Biochemist: The target is RNA polymerase subunit sigma-70 from an unclassified Lewinella, possibly just one domain of it: MTDKFRDDIQLAKACSTNDRTAQRALYERHRNALYRMALRYARDDAEAEDFVHDGLIHAFAKIGQYRGKGPLGGWLRRVVVNVILQELRKRPEITELDRSVEPGVEPEGFDEDAGAIPPATLHRYIKELPLGYRTVFSLYYLEDLTHEAIAKQLGISSGSSKSQLSKAKRKLRRTISTHHPHLQRQKK

The starting minibinder is: MEDKEWLKEKERYLKTIEKMIKDVKKMYKESKDEGLKDELLDFLEELKGVYKKIKKAKSKKRVEKAEIIVYDLGFEYRLLKNKLKGE

Computed backbone of the complex, before any changes:
């Protein structure tokens, strides 16, 4: 059964005709990766599960739009992220981001010392960011969105997106300096 | 040549991903759990996608952007490796 659906186009086509075995195969194949992605935006595990569930329902409704350009997993992630962001942009932590924009702020490059920190530790520090900082940081770096795209998705200004990224980086740098004081950054 | 340190970082990220791809293929062959096998195939496709994106990067800014996702892939890799050990 799972071998029948290894081709992304065949799996998507079967899902679009409400084949329940195909829909289960798509869910089982992608749910854990979508869950790990959803954790970047969720308050807790239960909310991340809800995000994945709601996102996949939406994806099944739209799966006829998948044209086979790129892996199905990438298409699914984009659909699920969009669903998550439609929910998040209603929250005060997001709707209020325009109130604290710093004029003329360009995002600093993320410092070179981040490479000396274990990935699990850096992941934890990112999760500890306030929701607004964490959302913009994750969209910029992990979803590879431009500030203009982030602004559009969250209903905020491009300047707010840049400001939030700068603040997120500053908070991460402070956390790193506090817990790893022996790390030194080389200025270019 | 001083402006080319990001090319060295680009190659380091590509080699890191290549190593993860090799290891994930091996973990797939070793796993006896169909659920974990499905997760490994999905992760393998994600690794290949990120590899192609980084290989196309032509600026310092694009390569610096990649550092965080390569760390995130490393975290995901270790989670899957731990699941295999629990078999």
């Amino acid at each position: 059964m799972t071998d029948k659906f290894r081709d992304d186009i065949q799996l998507a086509k079967a899902c679009s005709t409400n084949d329940r075995t195909a829909q289960r195969a798509l869910y089982e194949r992608h749910r854990n990766a979508l869950y790990r992605m959803a954790l970047r935006y969720a308050r807790d595990d239960a909310e991340a599960e809800d995000f994945v569930h709601d996102g996949l329902i939406h994806a099944f409704a739209k799966i006829g739009q998948y044209r086979g350009k790129g892996p199905l997993g990438g298409w699914l992630r984009r659909v699920v992220v969009n669903v998550i962001l439609q929910e998040l942009r209603k929250r005060p932590e997001i709707t209020e981001l325009d109130r604290s924009v710093e004029p003329g702020v360009e995002p600093e490059g993320f410092d070179e010392d981040a490479g000396a920190i274990p990935p699990a530790t850096l992941h934890r520090y990112i999760k500890e960011l306030p929701l607004g900082y964490r959302t913009v940081f994750s969209l910029y770096y992990l979803e590879d969105l431009t500030h203009e795209a982030i602004a559009k998705q969250l209903g905020i200004s491009s300047g707010s997106s840049k400001s939030q990224l700068s603040k997120a980086k500053r908070k991460l740098r402070r956390t790193i300096s506090t817990h790893h004081p022996h790390l030194q950054r080389q200025k270019k | 040549m001083e402006d080319k340190e990001w090319l060295k970082e680009k190659e380091r990220y590509l080699k890191t991903i290549e190593k993860m791809i090799k290891d994930v293929k091996k973990m797939y062959k070793e796993s006896k759990d169909e659920g974990l096998k499905d997760e490994l195939l999905d992760f393998l496709e994600e690794l290949k996608g990120v590899y192609k994106k980084i290989k196309k990067a032509k600026s310092k800014k694009r390569v610096e952007k990649a550092e965080i996702i390569v760390y995130d892939l490393g975290f995901e890799y270790r989670l899957l490796k731990n699941k295999l050990k629990g078999e």

Structural biologist: Every structure and binding effect we discuss is computed rather than measured.

Biochemist: What does D38N do, in the binder's second helix?

Structural biologist: It ranks better than the starting design and becomes the baseline. Asp38 rests against the target's Arg29, and Asn38 does the same. The side chain keeps its size and loses its charge, but the contacts don't reveal why that helps.

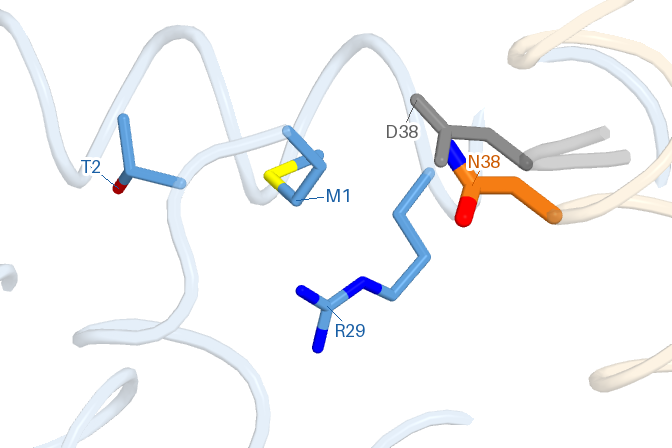
D38N with target Met1, Thr2 and Arg29, showing the old side chain in gray, the new one in orange and target residues in blue. Each close-up shows one of several predicted models, with close polar atoms joined by dashes; only those that persist from model to model count as bonds in the text.

Biochemist: How about D42N, K53G and R62Y together?

Structural biologist: That mutant scores far below the baseline and is dropped. The binder's Asp42 hydrogen-bonds to target His30, while its Lys53 and Arg62 both form salt bridges with target Asp144. The mutant cannot be placed reliably on the target. Removing two positive partners of Asp144 could be responsible, as could a helix-loosening glycine, but the mutations aren't separated.

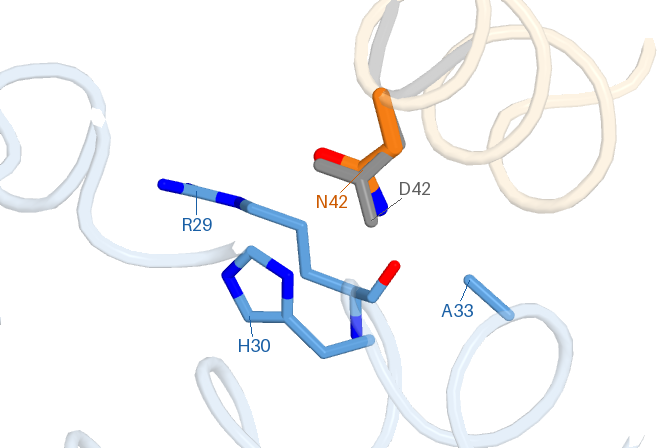
D42N, with the mutant overlaid on the earlier pose, near target Arg29, His30 and Ala33.

Biochemist: And E39D, in the second helix?

Structural biologist: It ranks far worse, so Glu39 stays. The glutamate lies against the target's Asn32 and hydrogen-bonds to it; with aspartate, the binding mode becomes uncertain. The charge is the same but the side chain is one carbon shorter, which suggests that reach matters here.

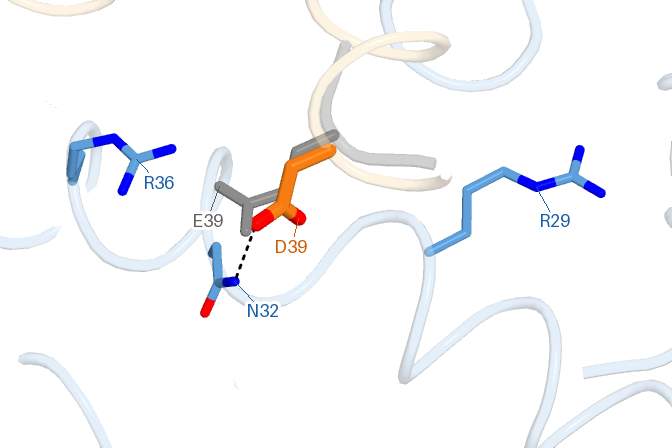
E39D beside target Arg29, Asn32 and Arg36.

Biochemist: What happens with Y71F, in the binder's third helix?

Structural biologist: It underperforms in silico and is set aside. Tyr71 hydrogen-bonds to the target backbone at Ala114 and Ile117, and also touches Gly115, Pro119 and Leu122. Phe71 retains only Pro119 and Leu122. A bulky ring probably suits this spot less well without a hydroxyl to satisfy the nearby backbone.

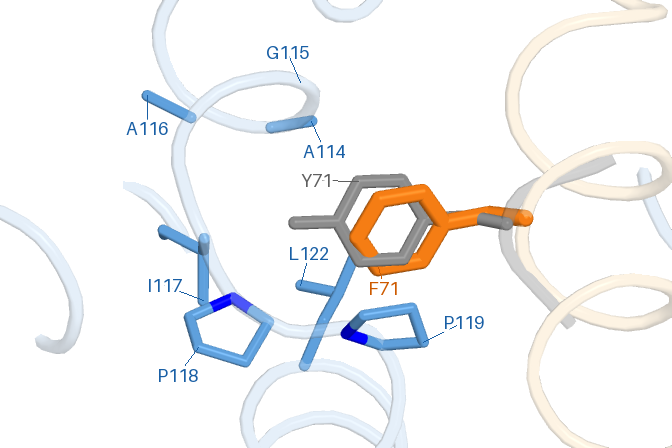
Y71F with the target stretch from Ala114 to Pro119, plus Leu122.

Biochemist: Back in the second helix, what about E45Y?

Structural biologist: It ranks about level with the baseline, so it isn't kept. Glu45 touches target Pro71 and sits near the like charge of Asp8. Tyr45 removes that repulsion and adds contacts with target Lys4 and Phe5. However, binder Glu39 loses its packing against Asn32, and binder Glu76 against Arg36, so gains and losses may cancel.

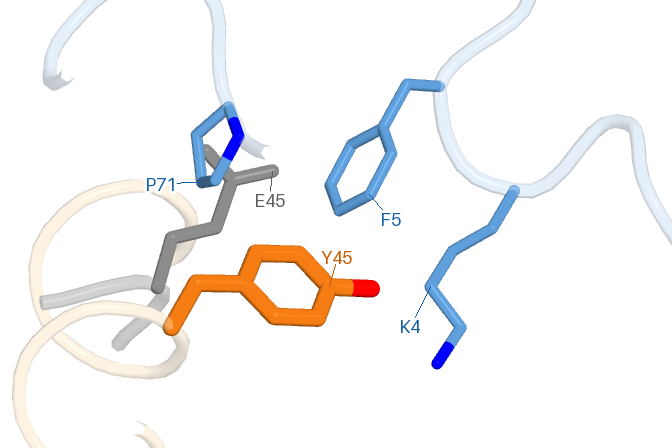
E45Y near target Lys4, Phe5 and Pro71.

Biochemist: How does the pair K61E and K65R fare?

Structural biologist: It is expected to reduce affinity, and both lysines stay. Lys61 only grazes the target's Tyr140. Lys65 lies against Tyr140 and Tyr141, forms a salt bridge with Asp144 and hydrogen-bonds to the Leu145 backbone. The mutant has no dependable placement. Arginine's broad tip may fit poorly, or the added negative charge may be unwelcome.

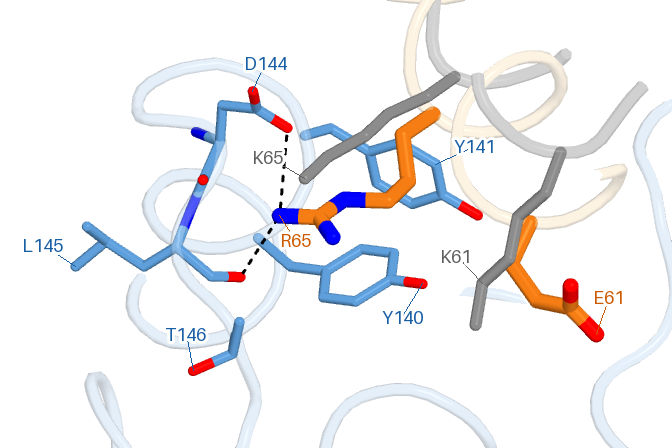
K65R and K61E with target Tyr140, Tyr141, Asp144, Leu145 and Thr146.

Biochemist: What about E64N with F75Y, both in the third helix?

Structural biologist: This mutant ranks far better and is the new baseline. Binder position 64 has no consistent contact with the target before or after. Tyr75 covers the target's Pro119, Ala120 and His123, just as Phe75 does. One mutation removes a charge and the other adds a hydroxyl, but the contacts explain neither the gain nor which supplies it.

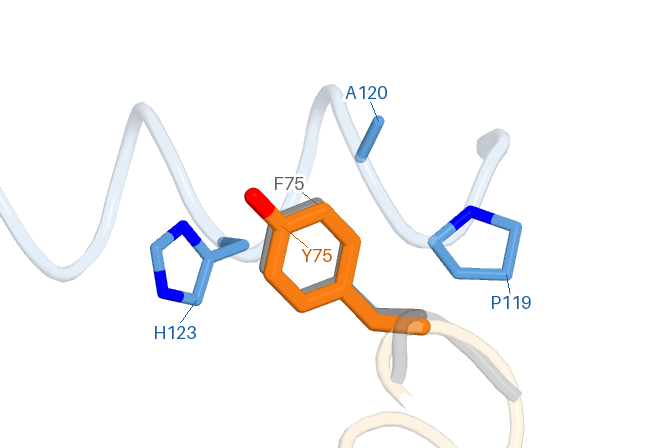
F75Y against target Pro119, Ala120 and His123.

Biochemist: And the combination of D42F, Y71T and G74A?

Structural biologist: It outperforms the baseline in silico, and all three carry forward. Phe42 trades the hydrogen bond to target His30 for contact with Ala33, Gly73 and Arg77. Thr71 gives up Ala114, hydrogen bond included, but keeps Pro119 and Leu122. Ala74 reaches Pro119, which the glycine doesn't steadily touch. Elsewhere, binder Lys65 gains a hydrogen bond to the Tyr140 backbone, and binder Glu67 meets Asp111 and Gly115.

The added nonpolar contact and alanine's preference for helices may help, though no single mutation can take the credit. Evidently the hydrogen bonds from binder positions 42 and 71 are dispensable in this combination.

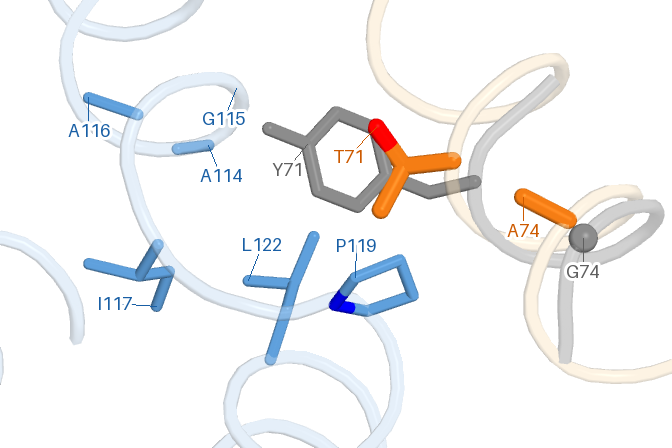
Y71T and G74A near target Ala114, Gly115, Ile117, Pro119 and Leu122.

Biochemist: What does E45N give?

Structural biologist: It scores above the baseline and replaces it. Asn45 keeps the contact with target Pro71, and the binder's neighbouring Glu46 gains a salt bridge with target Arg77. A small neutral residue may let that pair form, whereas the larger tyrosine brought no net gain in the earlier background.

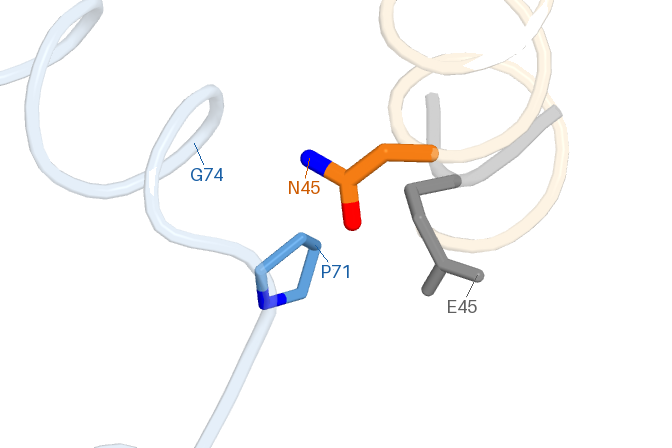
E45N beside target Pro71 and Gly74.

Biochemist: How about E67R together with Y75F?

Structural biologist: The ranking hardly moves, and the baseline stands. Arg67 keeps the glutamate's contacts with target Asp111 and Gly115 and adds Glu112. Phe75 touches the same residues as Tyr75, and binder Leu79 now meets target Arg36. Either the hydroxyl at 75 matters little, or a positive charge by that acidic patch offsets its loss.

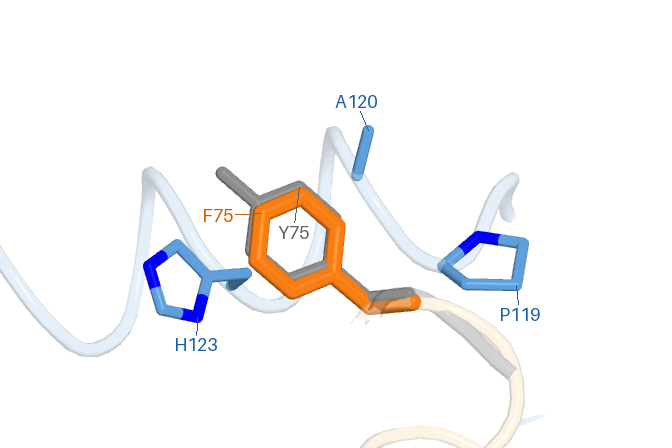
Y75F with target Pro119, Ala120 and His123.

Biochemist: And E9R, in the binder's first helix?

Structural biologist: It scores about the same and isn't adopted. Glu9 has no lasting contact with the target, while Arg9 forms a salt bridge with its Glu112. A bridge at the edge of an interface competes with water, which may be why it adds so little.

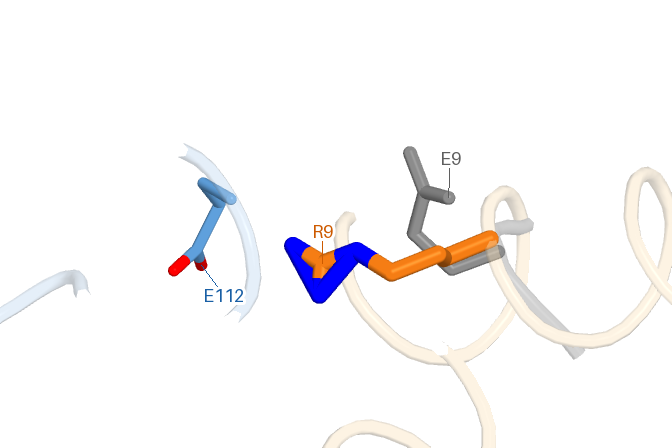
E9R and target Glu112.

Biochemist: What comes of E39Q with I68N?

Structural biologist: The pair ranks far worse and is discarded. In the baseline, Glu39 hydrogen-bonds to target Asn32 and forms a salt bridge with Arg36, while Ile68 nestles against target Phe137 and Tyr141. No trustworthy complex emerges for the mutant. Glutamine lacks the charge for the bridge, and asparagine puts a polar group against aromatic rings, so either could be costly.

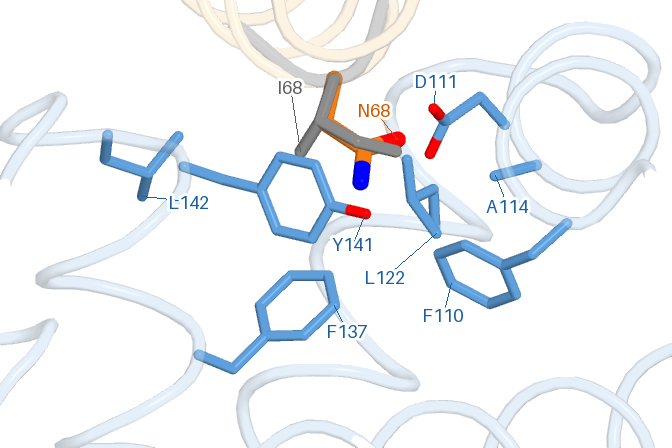
I68N, with the mutant overlaid on the earlier pose, among target Phe110, Leu122, Phe137, Tyr141 and Leu142.

Biochemist: What about K65M alone?

Structural biologist: It is expected to reduce affinity greatly, so Lys65 remains. The binder's position on the target becomes uncertain. Methionine could imitate the lysine's stem along target Tyr140 and Tyr141, but cannot form its salt bridge with Asp144 or donate its hydrogen bond to the Tyr140 backbone. Taken with the arginine-containing mutant, this suggests that both charge and shape count.

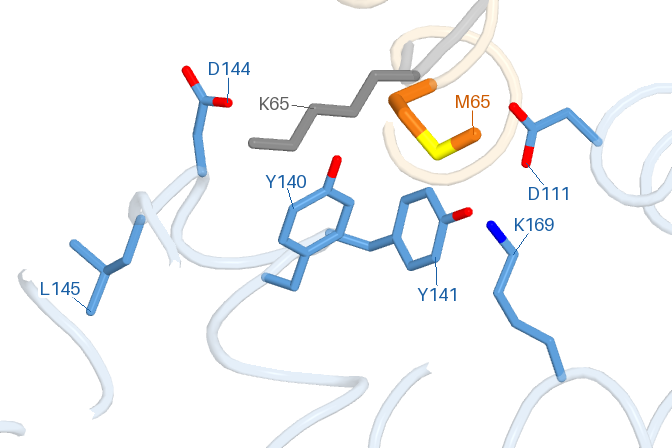
K65M, with the mutant overlaid on the earlier pose, near target Tyr140, Tyr141, Asp144 and Leu145.

Biochemist: How does E76Q do, in the third helix?

Structural biologist: It roughly ties with the baseline, which keeps Glu76. The salt bridge with target Arg36 goes, and Gln76 only brushes Arg36 and Arg40. That bridge seems expendable, perhaps because binder Glu39 also pairs with Arg36.

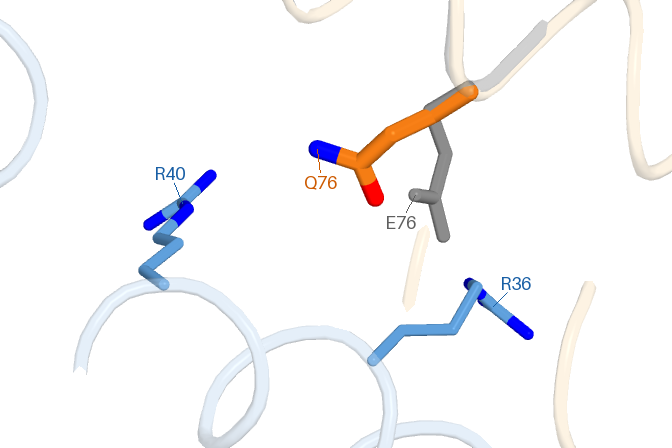
E76Q near target Arg36 and Arg40.

Biochemist: And I68P?

Structural biologist: It scores far below the baseline and is not retained. Ile68 sits against the target's Phe137 and Tyr141, and with proline there is no convincing docked arrangement. Proline has less reach and disrupts helices, so it probably costs both the local packing and the shape of the binder's third helix.

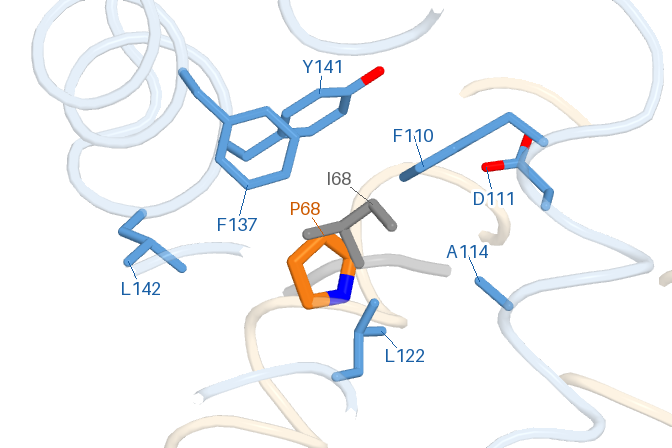
I68P among target Phe110, Leu122, Phe137, Tyr141 and Leu142.

Biochemist: Which design comes out best overall?

Structural biologist: The one carrying D38N, D42F, E45N, E64N, Y71T, G74A and F75Y. It ranks far better than the start, with a confidently predicted interface: MEDKEWLKEKERYLKTIEKMIKDVKKMYKESKDEGLKNELLFFLNELKGVYKKIKKAKSKKRVNKAEIIVTDLAYEYRLLKNKLKGE

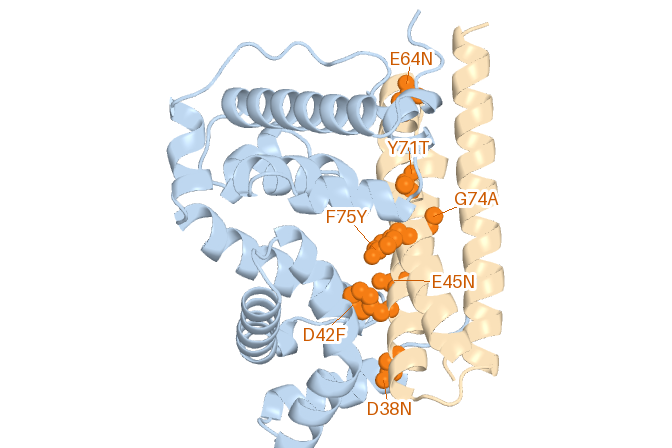
The whole final complex, with the target pale blue, the binder pale orange and side chains that differ from the start as orange spheres.

Biochemist: So what does this target want from a binder?

Structural biologist: The predictions favor an interface carried by the binder's second and third helices. The best-supported needs are lysine at 65 for target Tyr140 and Asp144, full-length glutamate at 39 for Asn32 and Arg36, and a helix-compatible hydrophobe such as isoleucine at 68 for Phe137 and Tyr141. Neutral asparagine is favored at binder positions 38 and 45.

Support for binder Phe42, Asn64, Thr71, Ala74 and an aromatic ring at 75 comes only from combined mutations, as does the case for keeping Lys53 and Arg62 near target Asp144. Binder Ile69 and Asp72, facing target Leu142 and Arg40, are untested.

The predictions argue against shortening Glu39, removing the charge at 65, placing proline or perhaps a polar residue at 68, and swapping tyrosine for phenylalanine at 71. They show little reward for peripheral salt bridges from binder positions 9 and 76.